# Designing a minibinder against CopZ

How does a protein grip a surface that water already suits so well? This site on the copper chaperone CopZ from Salinibacter combines a glutamate-rich helix, a little nonpolar surface and neighbouring loops. Covering its charged and polar groups strips water from them, and a binder has to repay that cost with contacts of its own.

Target sequence: MKREQAAFDVPDMKCSGCVERVQSVLSRLDGVQSAAADLEAKTATVRYDADRTSPEALLETIEEVGYSPTRA

Starting binder sequence: SPEDAAVVMKFVKEYDEEIAKLMLKISEPKLFVRNLRILLIKQGRKDGLDVTELDAAFDAILNDPDSIERLYKILKQRLERKFGISFAALFNQ

A model of the two together, with the target as the first chain:
């Protein structure tokens, strides 16, 4: 298990429902230990197992629910 | 809306290469999204998929300039990442 952390800018999260959705889909992804999204900062921070997932997979997960992330 | 974009993104995974080719041809976001609708509906029907929800999502997106820009930006960033190219650099030459 390789514990790593990644942060993403998600400027199009504009409401608490948006934040909850992004946080929820990241938290359910295989290999994600925890995810926290912040509406005011427009960020999501993810702790993950680098043997099971990657920052690229995290980006794709956010895109699949309709948001436009970049690596912070 | 993010929900309408999410519906479109369900279909994108199957057709990333075809969508990238379209984006190389069409740089204007609204025209791109109009032609993306045609492409995905045609391919989805050919593959035996129910495209009703997809078609409704495109109707909603095309009636809202912010939704057009959202979908275009998501796809541009995704395809640039997947294929290692920059559409902005290609279009600004």
């Amino acid at each position: 298990m390789k514990r790593e952390q990644a942060a993403f800018d998600v400027p199009d999260m504009k409401c608490s429902g948006c934040v909850e959705r992004v946080q929820s889909v990241l938290s359910r992804l295989d290999g994600v230990q925890s995810a926290a999204a912040d509406l005011e900062a427009k960020t999501a921070t993810v702790r993950y197992d680098a043997d099971r997932t990657s920052p690229e997979a995290l980006l794709e997960t956010i895109e699949e629910v309709g948001y436009s992330p970049t690596r912070a | 809306s993010p929900e309408d974009a999410a519906v479109v993104m369900k279909f994108v995974k199957e057709y990333d290469e075809e969508i990238a080719k379209l984006m190389l041809k069409i740089s204007e976001p609204k025209l791109f999204v109009r032609n993306l609708r045609i492409l995905l509906i045609k391919q989805g029907r050919k593959d035996g998929l129910d495209v009703t929800e997809l078609d409704a999502a495109f109707d909603a997106i095309l009636n809202d300039p912010d939704s057009i820009e959202r979908l275009y930006k998501i796809l541009k960033q995704r395809l640039e990442r997947k294929f290692g190219i920059s559409f902005a650099a290609l279009f600004n030459q």

All structures and binding outcomes described here are computed, and none is a laboratory measurement.

The starting binder meets CopZ mainly through helices 1 and 5. In helix 1, P2 lies against target G66 and Y67, and A6 against target V65. The binder's K13, in the following loop, forms a salt bridge with target E64. In helix 5, R70 pairs with target D12, K73 and Q77 contact target S68, I74 spans target E63, G66, Y67 and S68, and R81 reaches target L59 and E63.

Each trial makes one or more swaps in the binder, starting from the best design so far, and is judged against that design.

## Around the edges of the interface

Trial 1 swaps D to F at position 4, which is predicted to enhance affinity compared with the starting design. Neither the aspartate nor the phenylalanine keeps steady contact with the target from this spot in helix 1. Further along that helix, however, the binder's M9 now rests against target E64. The swap may act indirectly, by altering how the helix settles. F4 is carried forward.

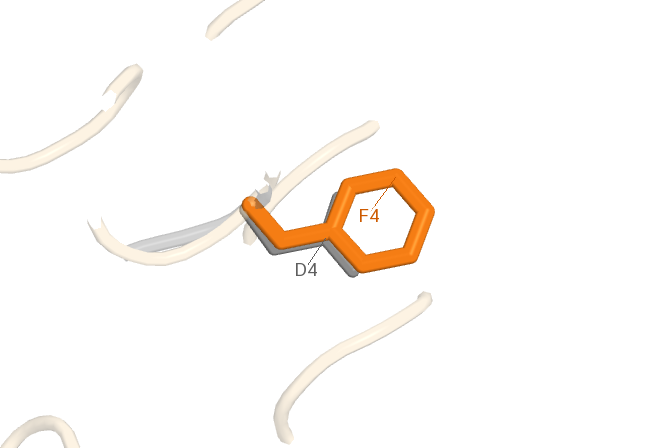
D to F at position 4, with the old side chain gray and the new one orange; target residues, blue in close-ups, are too distant to appear here. Each close-up shows one of several predicted models, with close polar atoms joined by dashes; some don't hold up in repeat predictions, and the text doesn't count them.

Trial 2 swaps P to A at position 2, E to D at position 3 and Q to F at position 77. In the model, this variant looks like a much worse binder than the best design so far, and it has no reliable placement on the target. Alanine lacks the proline ring that lies against target G66 and Y67, while phenylalanine adds bulk where the binder's Q77 only grazes target S68, P69 and T70. The binder's E3 has no lasting contact to lose. No single swap can be blamed, and all are dropped.

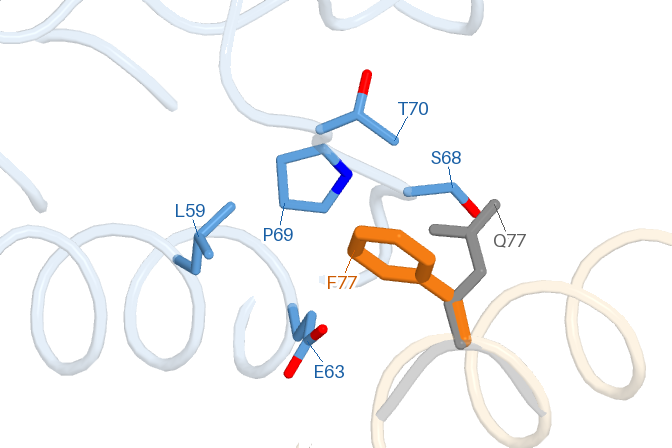
Q to F at position 77, overlaid on the earlier design's pose, near target S68, P69 and T70.

Trial 3 swaps D to E at position 16 and F to R at position 91. The variant is predicted to bind more avidly than the best design so far. These positions, in helices 2 and 6, have no steady target contact before or after. Elsewhere, the binder's R78 gains contact with target E60 and a salt bridge to target E64, while its K13 stops resting against that same E64. Added positive charge may suit an acidic site, but the swaps' separate effects are unknown. Both are kept.

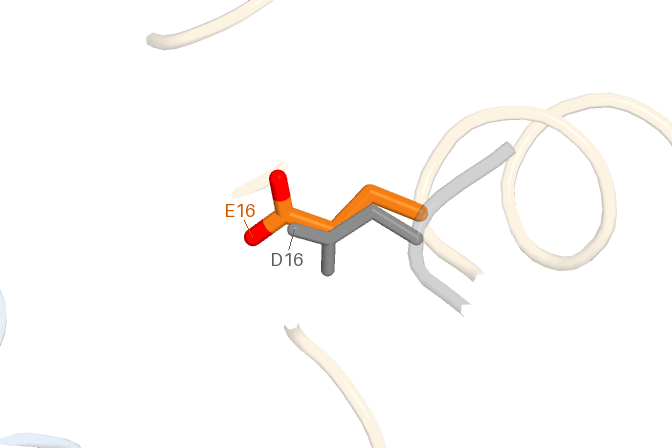
D to E at position 16, with no target residue near enough to draw.

## The target loop at G66 and Y67

Trial 4 swaps P to Q at position 2 and A to H at position 6. All told, the variant is predicted to bind far more weakly. The binder's P2 and A6 are compact residues, sitting against the target's G66 and Y67 and its V65, respectively. Larger, more polar replacements may keep helix 1 from approaching as closely, though no trustworthy complex emerges to show this. Neither is kept.

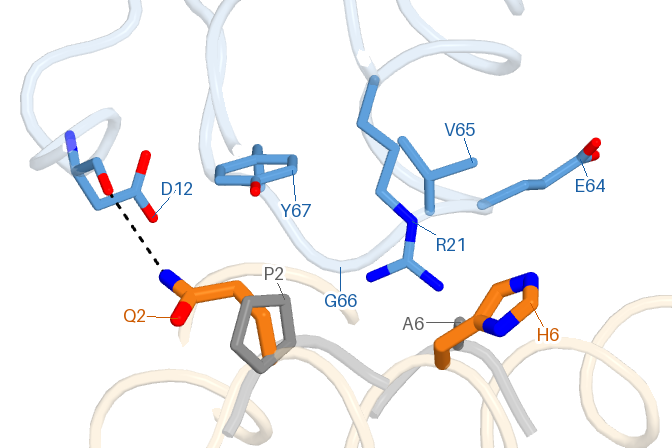
P to Q at position 2 and A to H at position 6, with target residues including V65, G66 and Y67.

Trial 5 swaps P to S at position 2 and Q to R at position 77. Here the computed call is that binding is down. Serine retains the contacts with target G66 and Y67 and adds a hydrogen bond to the tyrosine. Arginine turns a glancing contact into a hydrogen bond with the backbone of target S68, and leans on target T70. These contacts do not explain the decline, although in general a new hydrogen bond need not repay the water and flexibility given up to form it. The variant is set aside.

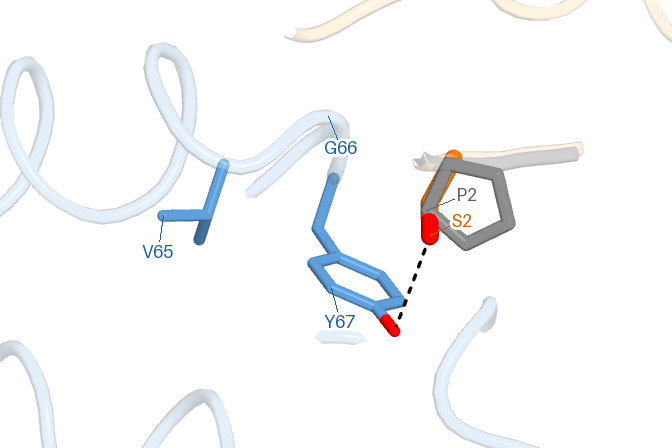
P to S at position 2, beside target V65, G66 and Y67.

Trial 6 swaps P to R at position 2 and R to H at position 81. Predicted binding after these swaps is much weaker, with no dependable bound arrangement. A long, charged chain replaces the proline beside target G66 and Y67. In helix 5, the binder's R81 lies against target L59 and forms a salt bridge with target E63, which the shorter, mostly neutral histidine would struggle to reproduce. Either swap could be responsible, and both are discarded.

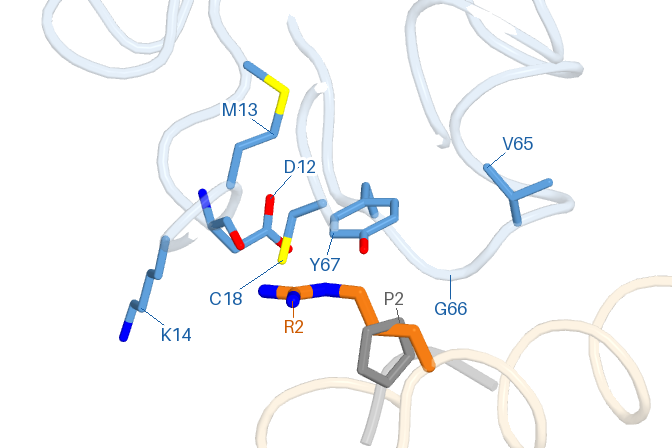
P to R at position 2, superimposed on the earlier design's pose, with target residues including D12, G66 and Y67.

Trial 7 swaps P to Y at position 2, I to N at position 74 and Q to T at position 77. Compared with the best design so far, this is predicted to reduce affinity sharply. The model cannot place the binder with confidence. All the replaced residues face the same target loop, with the binder's I74 covering target G66, Y67 and S68 as well as nearby E63. Exchanging its hydrocarbon for a polar amide plausibly spoils that fit, but the other swaps may contribute. None is retained.

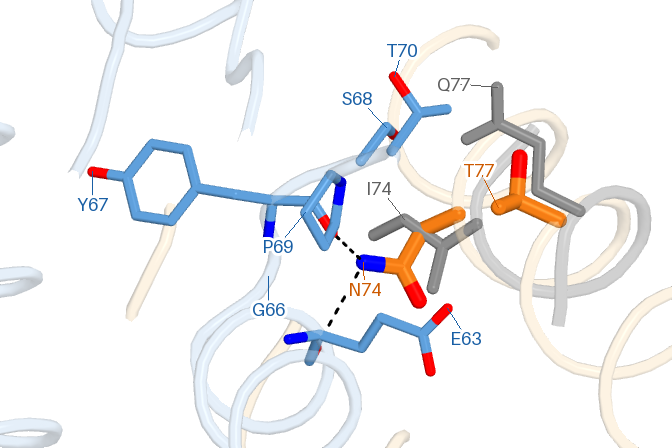
I to N at position 74 and Q to T at position 77, facing target E63 and G66 through T70.

## Helix 5 and the target's acidic residues

Trial 8 swaps A to L at position 5, R to K at position 78 and R to P at position 81. The modelled variant looks like a far worse binder, and its position on CopZ is uncertain. Beforehand, the binder's A5 merely brushes target G66, whereas its R78 lies along target E60 and E63 and forms salt bridges with E63 and E64. Lysine keeps that charge but lacks arginine's broad hydrogen-bonding group. Proline removes position 81's charge beside target E63 and may also distort helix 5. The best design so far stands.

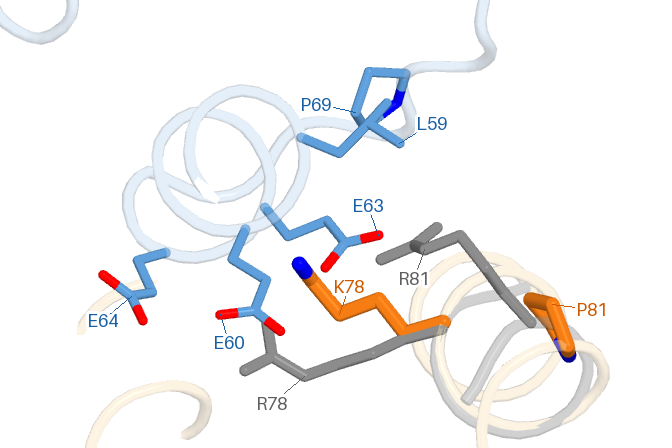
R to K at position 78 and R to P at position 81, overlaid on the earlier design's pose, near target L59, E60, E63 and E64.

Trial 9 swaps R to N at position 70 and R to E at position 78. The variant is expected to bind much less avidly, and yields no convincing complex. The binder's R70 forms a salt bridge with target D12 and a hydrogen bond to the backbone of target G66. Neutral asparagine cannot supply the first and may be too short for the second. Glutamate at position 78 would meanwhile face the target's own glutamates, so repulsion probably compounds the loss. Both swaps are dropped.

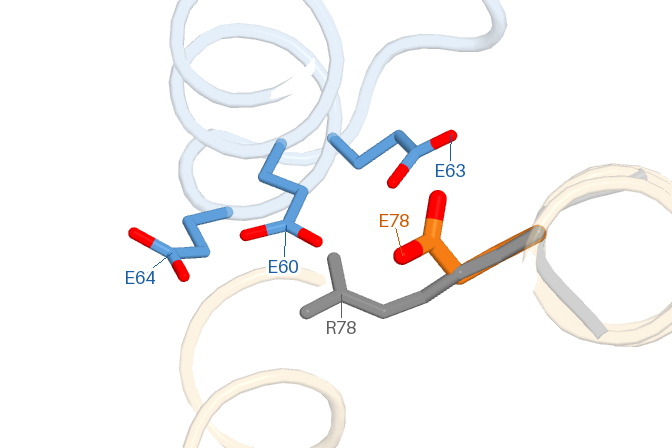
R to E at position 78, placed on the earlier design's pose, opposite target E60, E63 and E64.

Trial 10 swaps R to Q at position 78 and R to L at position 81. Overall, the variant is expected to bind far more weakly. Glutamine can still donate hydrogen bonds, and leucine could in principle suit target L59, but neither can replace the arginines' salt bridges to the target helix. No reliable binding mode is found, which suggests that removing this pair's charge is costly even without reversing it. The arginines stay.

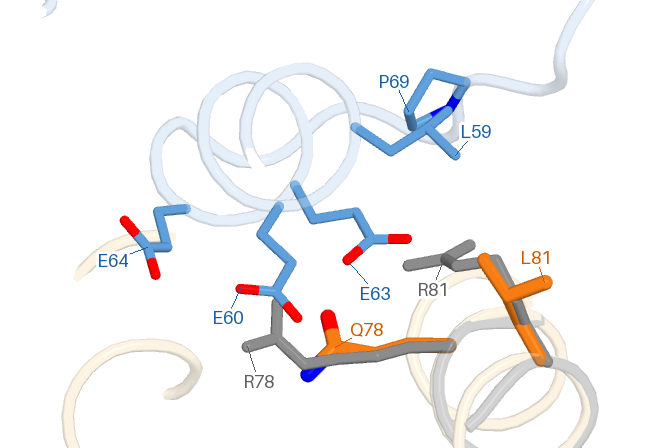
R to Q at position 78 and R to L at position 81, superimposed on the earlier design's pose, near target L59, E60, E63 and E64.

## The end of the target helix and its neighbouring loops

Trial 11 swaps M to N at position 9. The prediction is that binding is down steeply, with no settled placement for the binder. Methionine reaches from helix 1 to lie against target E63 and E64, a reminder that even glutamates offer some hydrocarbon surface. Asparagine is shorter and more polar, and probably cannot fill that space. Because the swap comes alone, the loss can be assigned to position 9, which remains methionine.

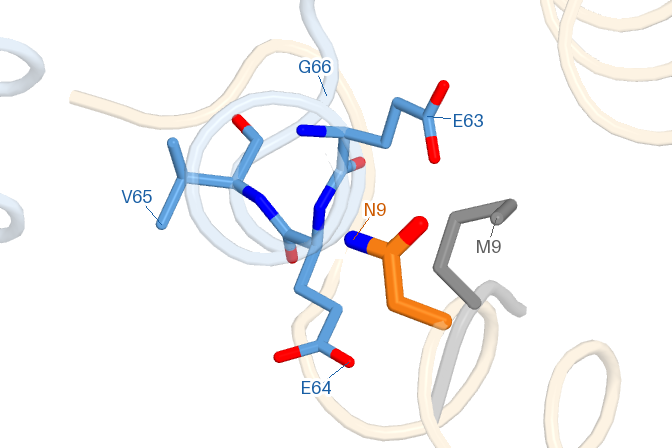
M to N at position 9, overlaid on the earlier design's pose, beside target E63, E64, V65 and G66.

Trial 12 swaps K to E at position 73, I to R at position 74 and L to A at position 75. Computed binding afterwards is much weaker, and the complex is poorly defined. The swaps reverse a charge next to target S68 and put a long cation where isoleucine fits against the target's helix and loop. The binder's L75 makes no steady target contact, though it might support the fold. A nearby target glutamate, here E63, apparently does not guarantee that adding arginine pays. The variant is discarded.

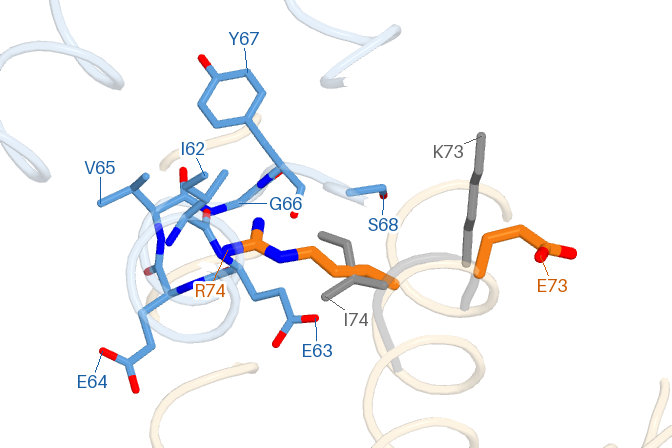
I to R at position 74 and K to E at position 73, placed on the earlier design's pose, with target I62 through S68.

Trial 13 swaps D to E at position 66, K to T at position 73 and Q to N at position 77. Together they are predicted to enhance affinity over the best design so far. The binder's D66 has no steady partner, but glutamate, one methylene longer, forms a salt bridge with target K14. Also in helix 5, T73 only skims target S68, where lysine makes fuller contact, and N77 lightly brushes target P69 and T70. The new salt bridge is a plausible cause, although it is not tested alone. All three swaps are carried forward.

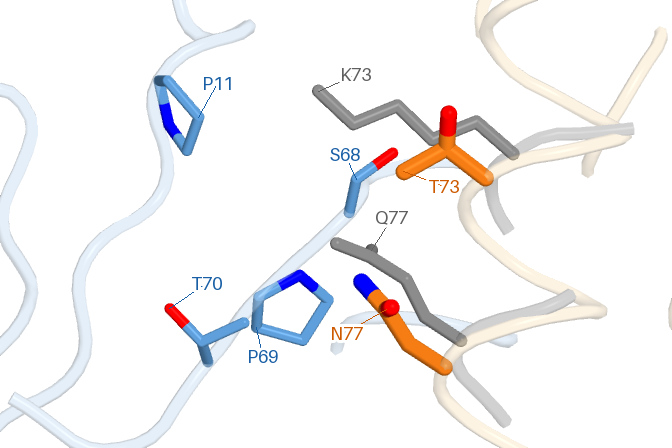
Q to N at position 77 and K to T at position 73, with target P11, S68, P69 and T70.

## Along the binding face of helix 5

Trial 14 swaps A to G at position 6, E to D at position 66 and R to K at position 81. By computation, this looks like a much worse binder than the best design so far, with no credible docked arrangement. Each swap is chemically modest, yet each alters a contact. Glycine removes the methyl group against target V65, aspartate shortens the reach toward target K14, and lysine changes the group offered to target E63. Earlier designs dock with D66, so that reversal seems unlikely to explain everything. None is kept.

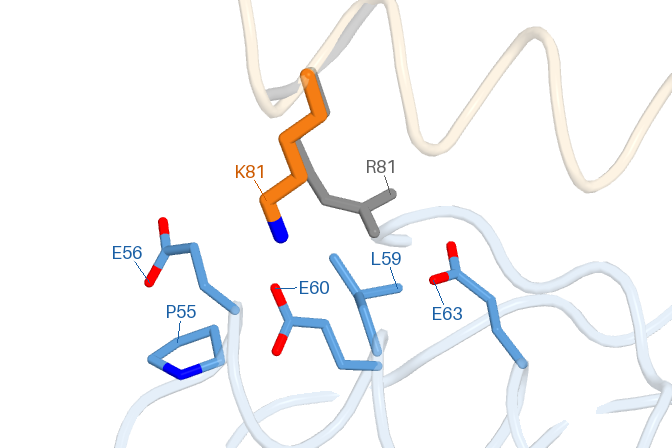
R to K at position 81, overlaid on the earlier design's pose, with target residues including L59, E60 and E63.

Trial 15 swaps E to R at position 66, I to T at position 74 and R to M at position 81. This variant is predicted to bind far less avidly. With its placement unresolved, the old contacts offer the only clues. Arginine would face the like charge of target K14, threonine offers less nonpolar surface to target G66 and Y67, and methionine might touch target L59 but cannot form a salt bridge with target E63. The best design so far is unchanged.

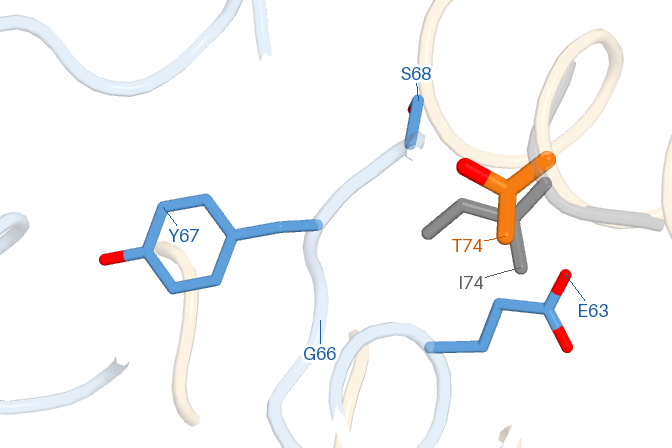
I to T at position 74, superimposed on the earlier design's pose, against target E63, G66, Y67 and S68.

Trial 16 swaps R to D at position 81. All told, the variant is modelled as binding much more weakly, and it finds no secure position on the target. Aspartate probably lacks the reach to lie against target L59, and it presents a negative charge to target E63. This lone swap shows that position 81 matters in the predictions, though it cannot separate lost length from reversed charge. The binder keeps R81.

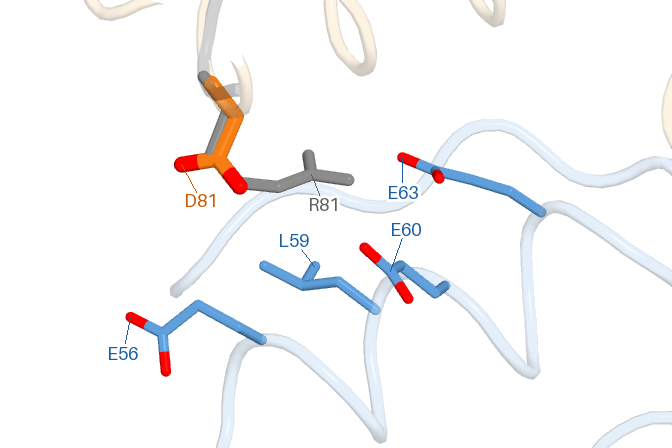
R to D at position 81, placed on the earlier design's pose, near target E56, L59, E60 and E63.

Trial 17 swaps E to L at position 66 and R to V at position 78. Expected binding after these swaps is far weaker, although the modelled complex remains defined. Leucine loses the salt bridge to target K14 and finds no steady substitute. Valine still touches target E63, but gives up the contact with target E60 and the salt bridges to target E63 and E64. The binder's M9 also loses contact with target E63. Nonpolar side chains seem poor replacements for these charge pairs, and both swaps are dropped.

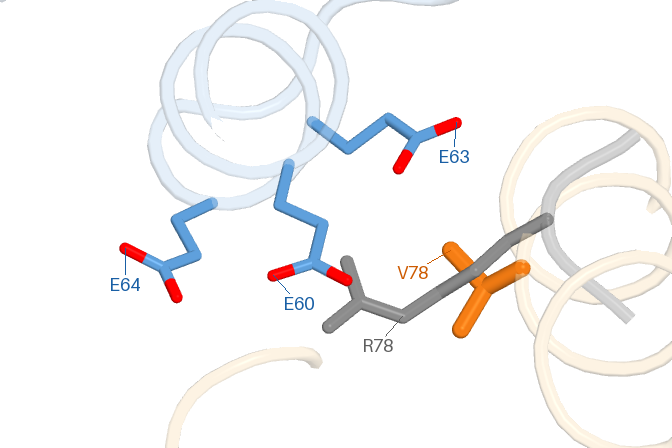
R to V at position 78, beside target E60, E63 and E64.

Trial 18 swaps M to N at position 9, T to Y at position 73 and I to Y at position 74. The computed call is that binding is down heavily, with no reliable complex. Bulky tyrosines may crowd the target loop around S68, which the binder's T73 grazes and its I74 fits closely. However, the position 9 swap, which removes methionine from beside target E63, is very costly by itself in trial 11, so the tyrosines' share is unknown. The variant is set aside.

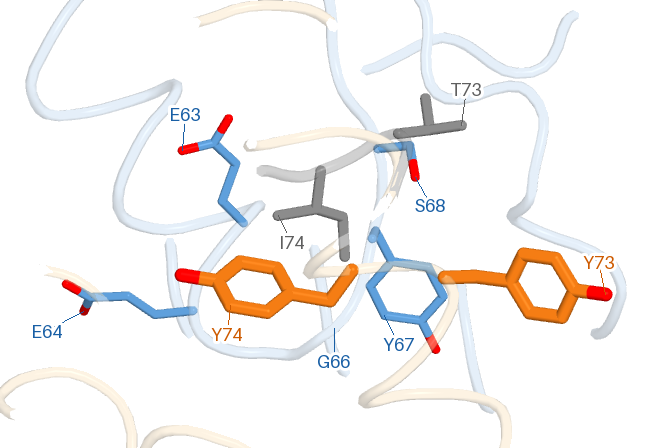
I to Y at position 74 and T to Y at position 73, with target E63, E64, G66, Y67 and S68.

## The interface as a whole

The best design overall comes from trial 13 and is predicted to bind far better than the start. It carries D to F at position 4, D to E at positions 16 and 66, K to T at position 73, Q to N at position 77 and F to R at position 91.

Final binder sequence: SPEFAAVVMKFVKEYEEEIAKLMLKISEPKLFVRNLRILLIKQGRKDGLDVTELDAAFDAILNDPESIERLYTILKNRLERKFGISFAALRNQ

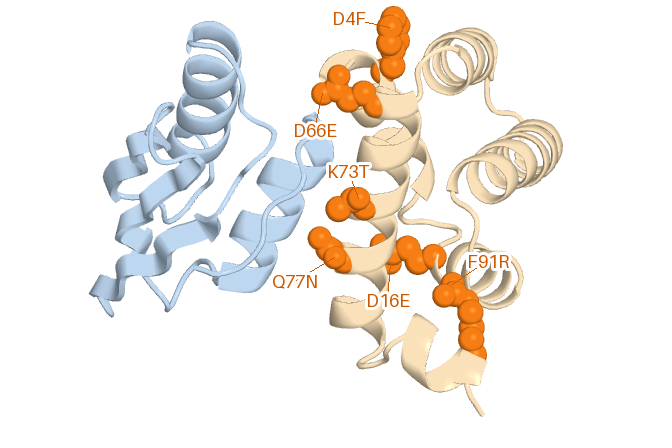
The whole final complex, with the target pale blue, the binder pale orange and the side chains that differ from the start as orange spheres.

The predictions favor long, complementary charged side chains along the binder's helix 5. R78 pairs with target E63 and E64, and R81 pairs with target E63 while resting on target L59. R70 engages target D12 and the backbone of target G66, and the binder's E66 reaches target K14.

They also favor close nonpolar contacts: proline at position 2 against target G66 and Y67, small alanine at position 6 against target V65, methionine at position 9 against target E63, and isoleucine at position 74 where the target's helix meets its loop. Among these contact positions, only 9 and 81 are tested alone, so the other preferences are inferred from combined swaps. Positions 73 and 77 accept shorter polar residues, and swaps outside the interface can help, apparently indirectly.

The predictions argue against neutralizing or reversing the paired charges, and against putting polar or bulky residues at the close nonpolar contacts. They also caution against assuming that lysine can stand in for arginine, or that an extra hydrogen bond raises predicted affinity.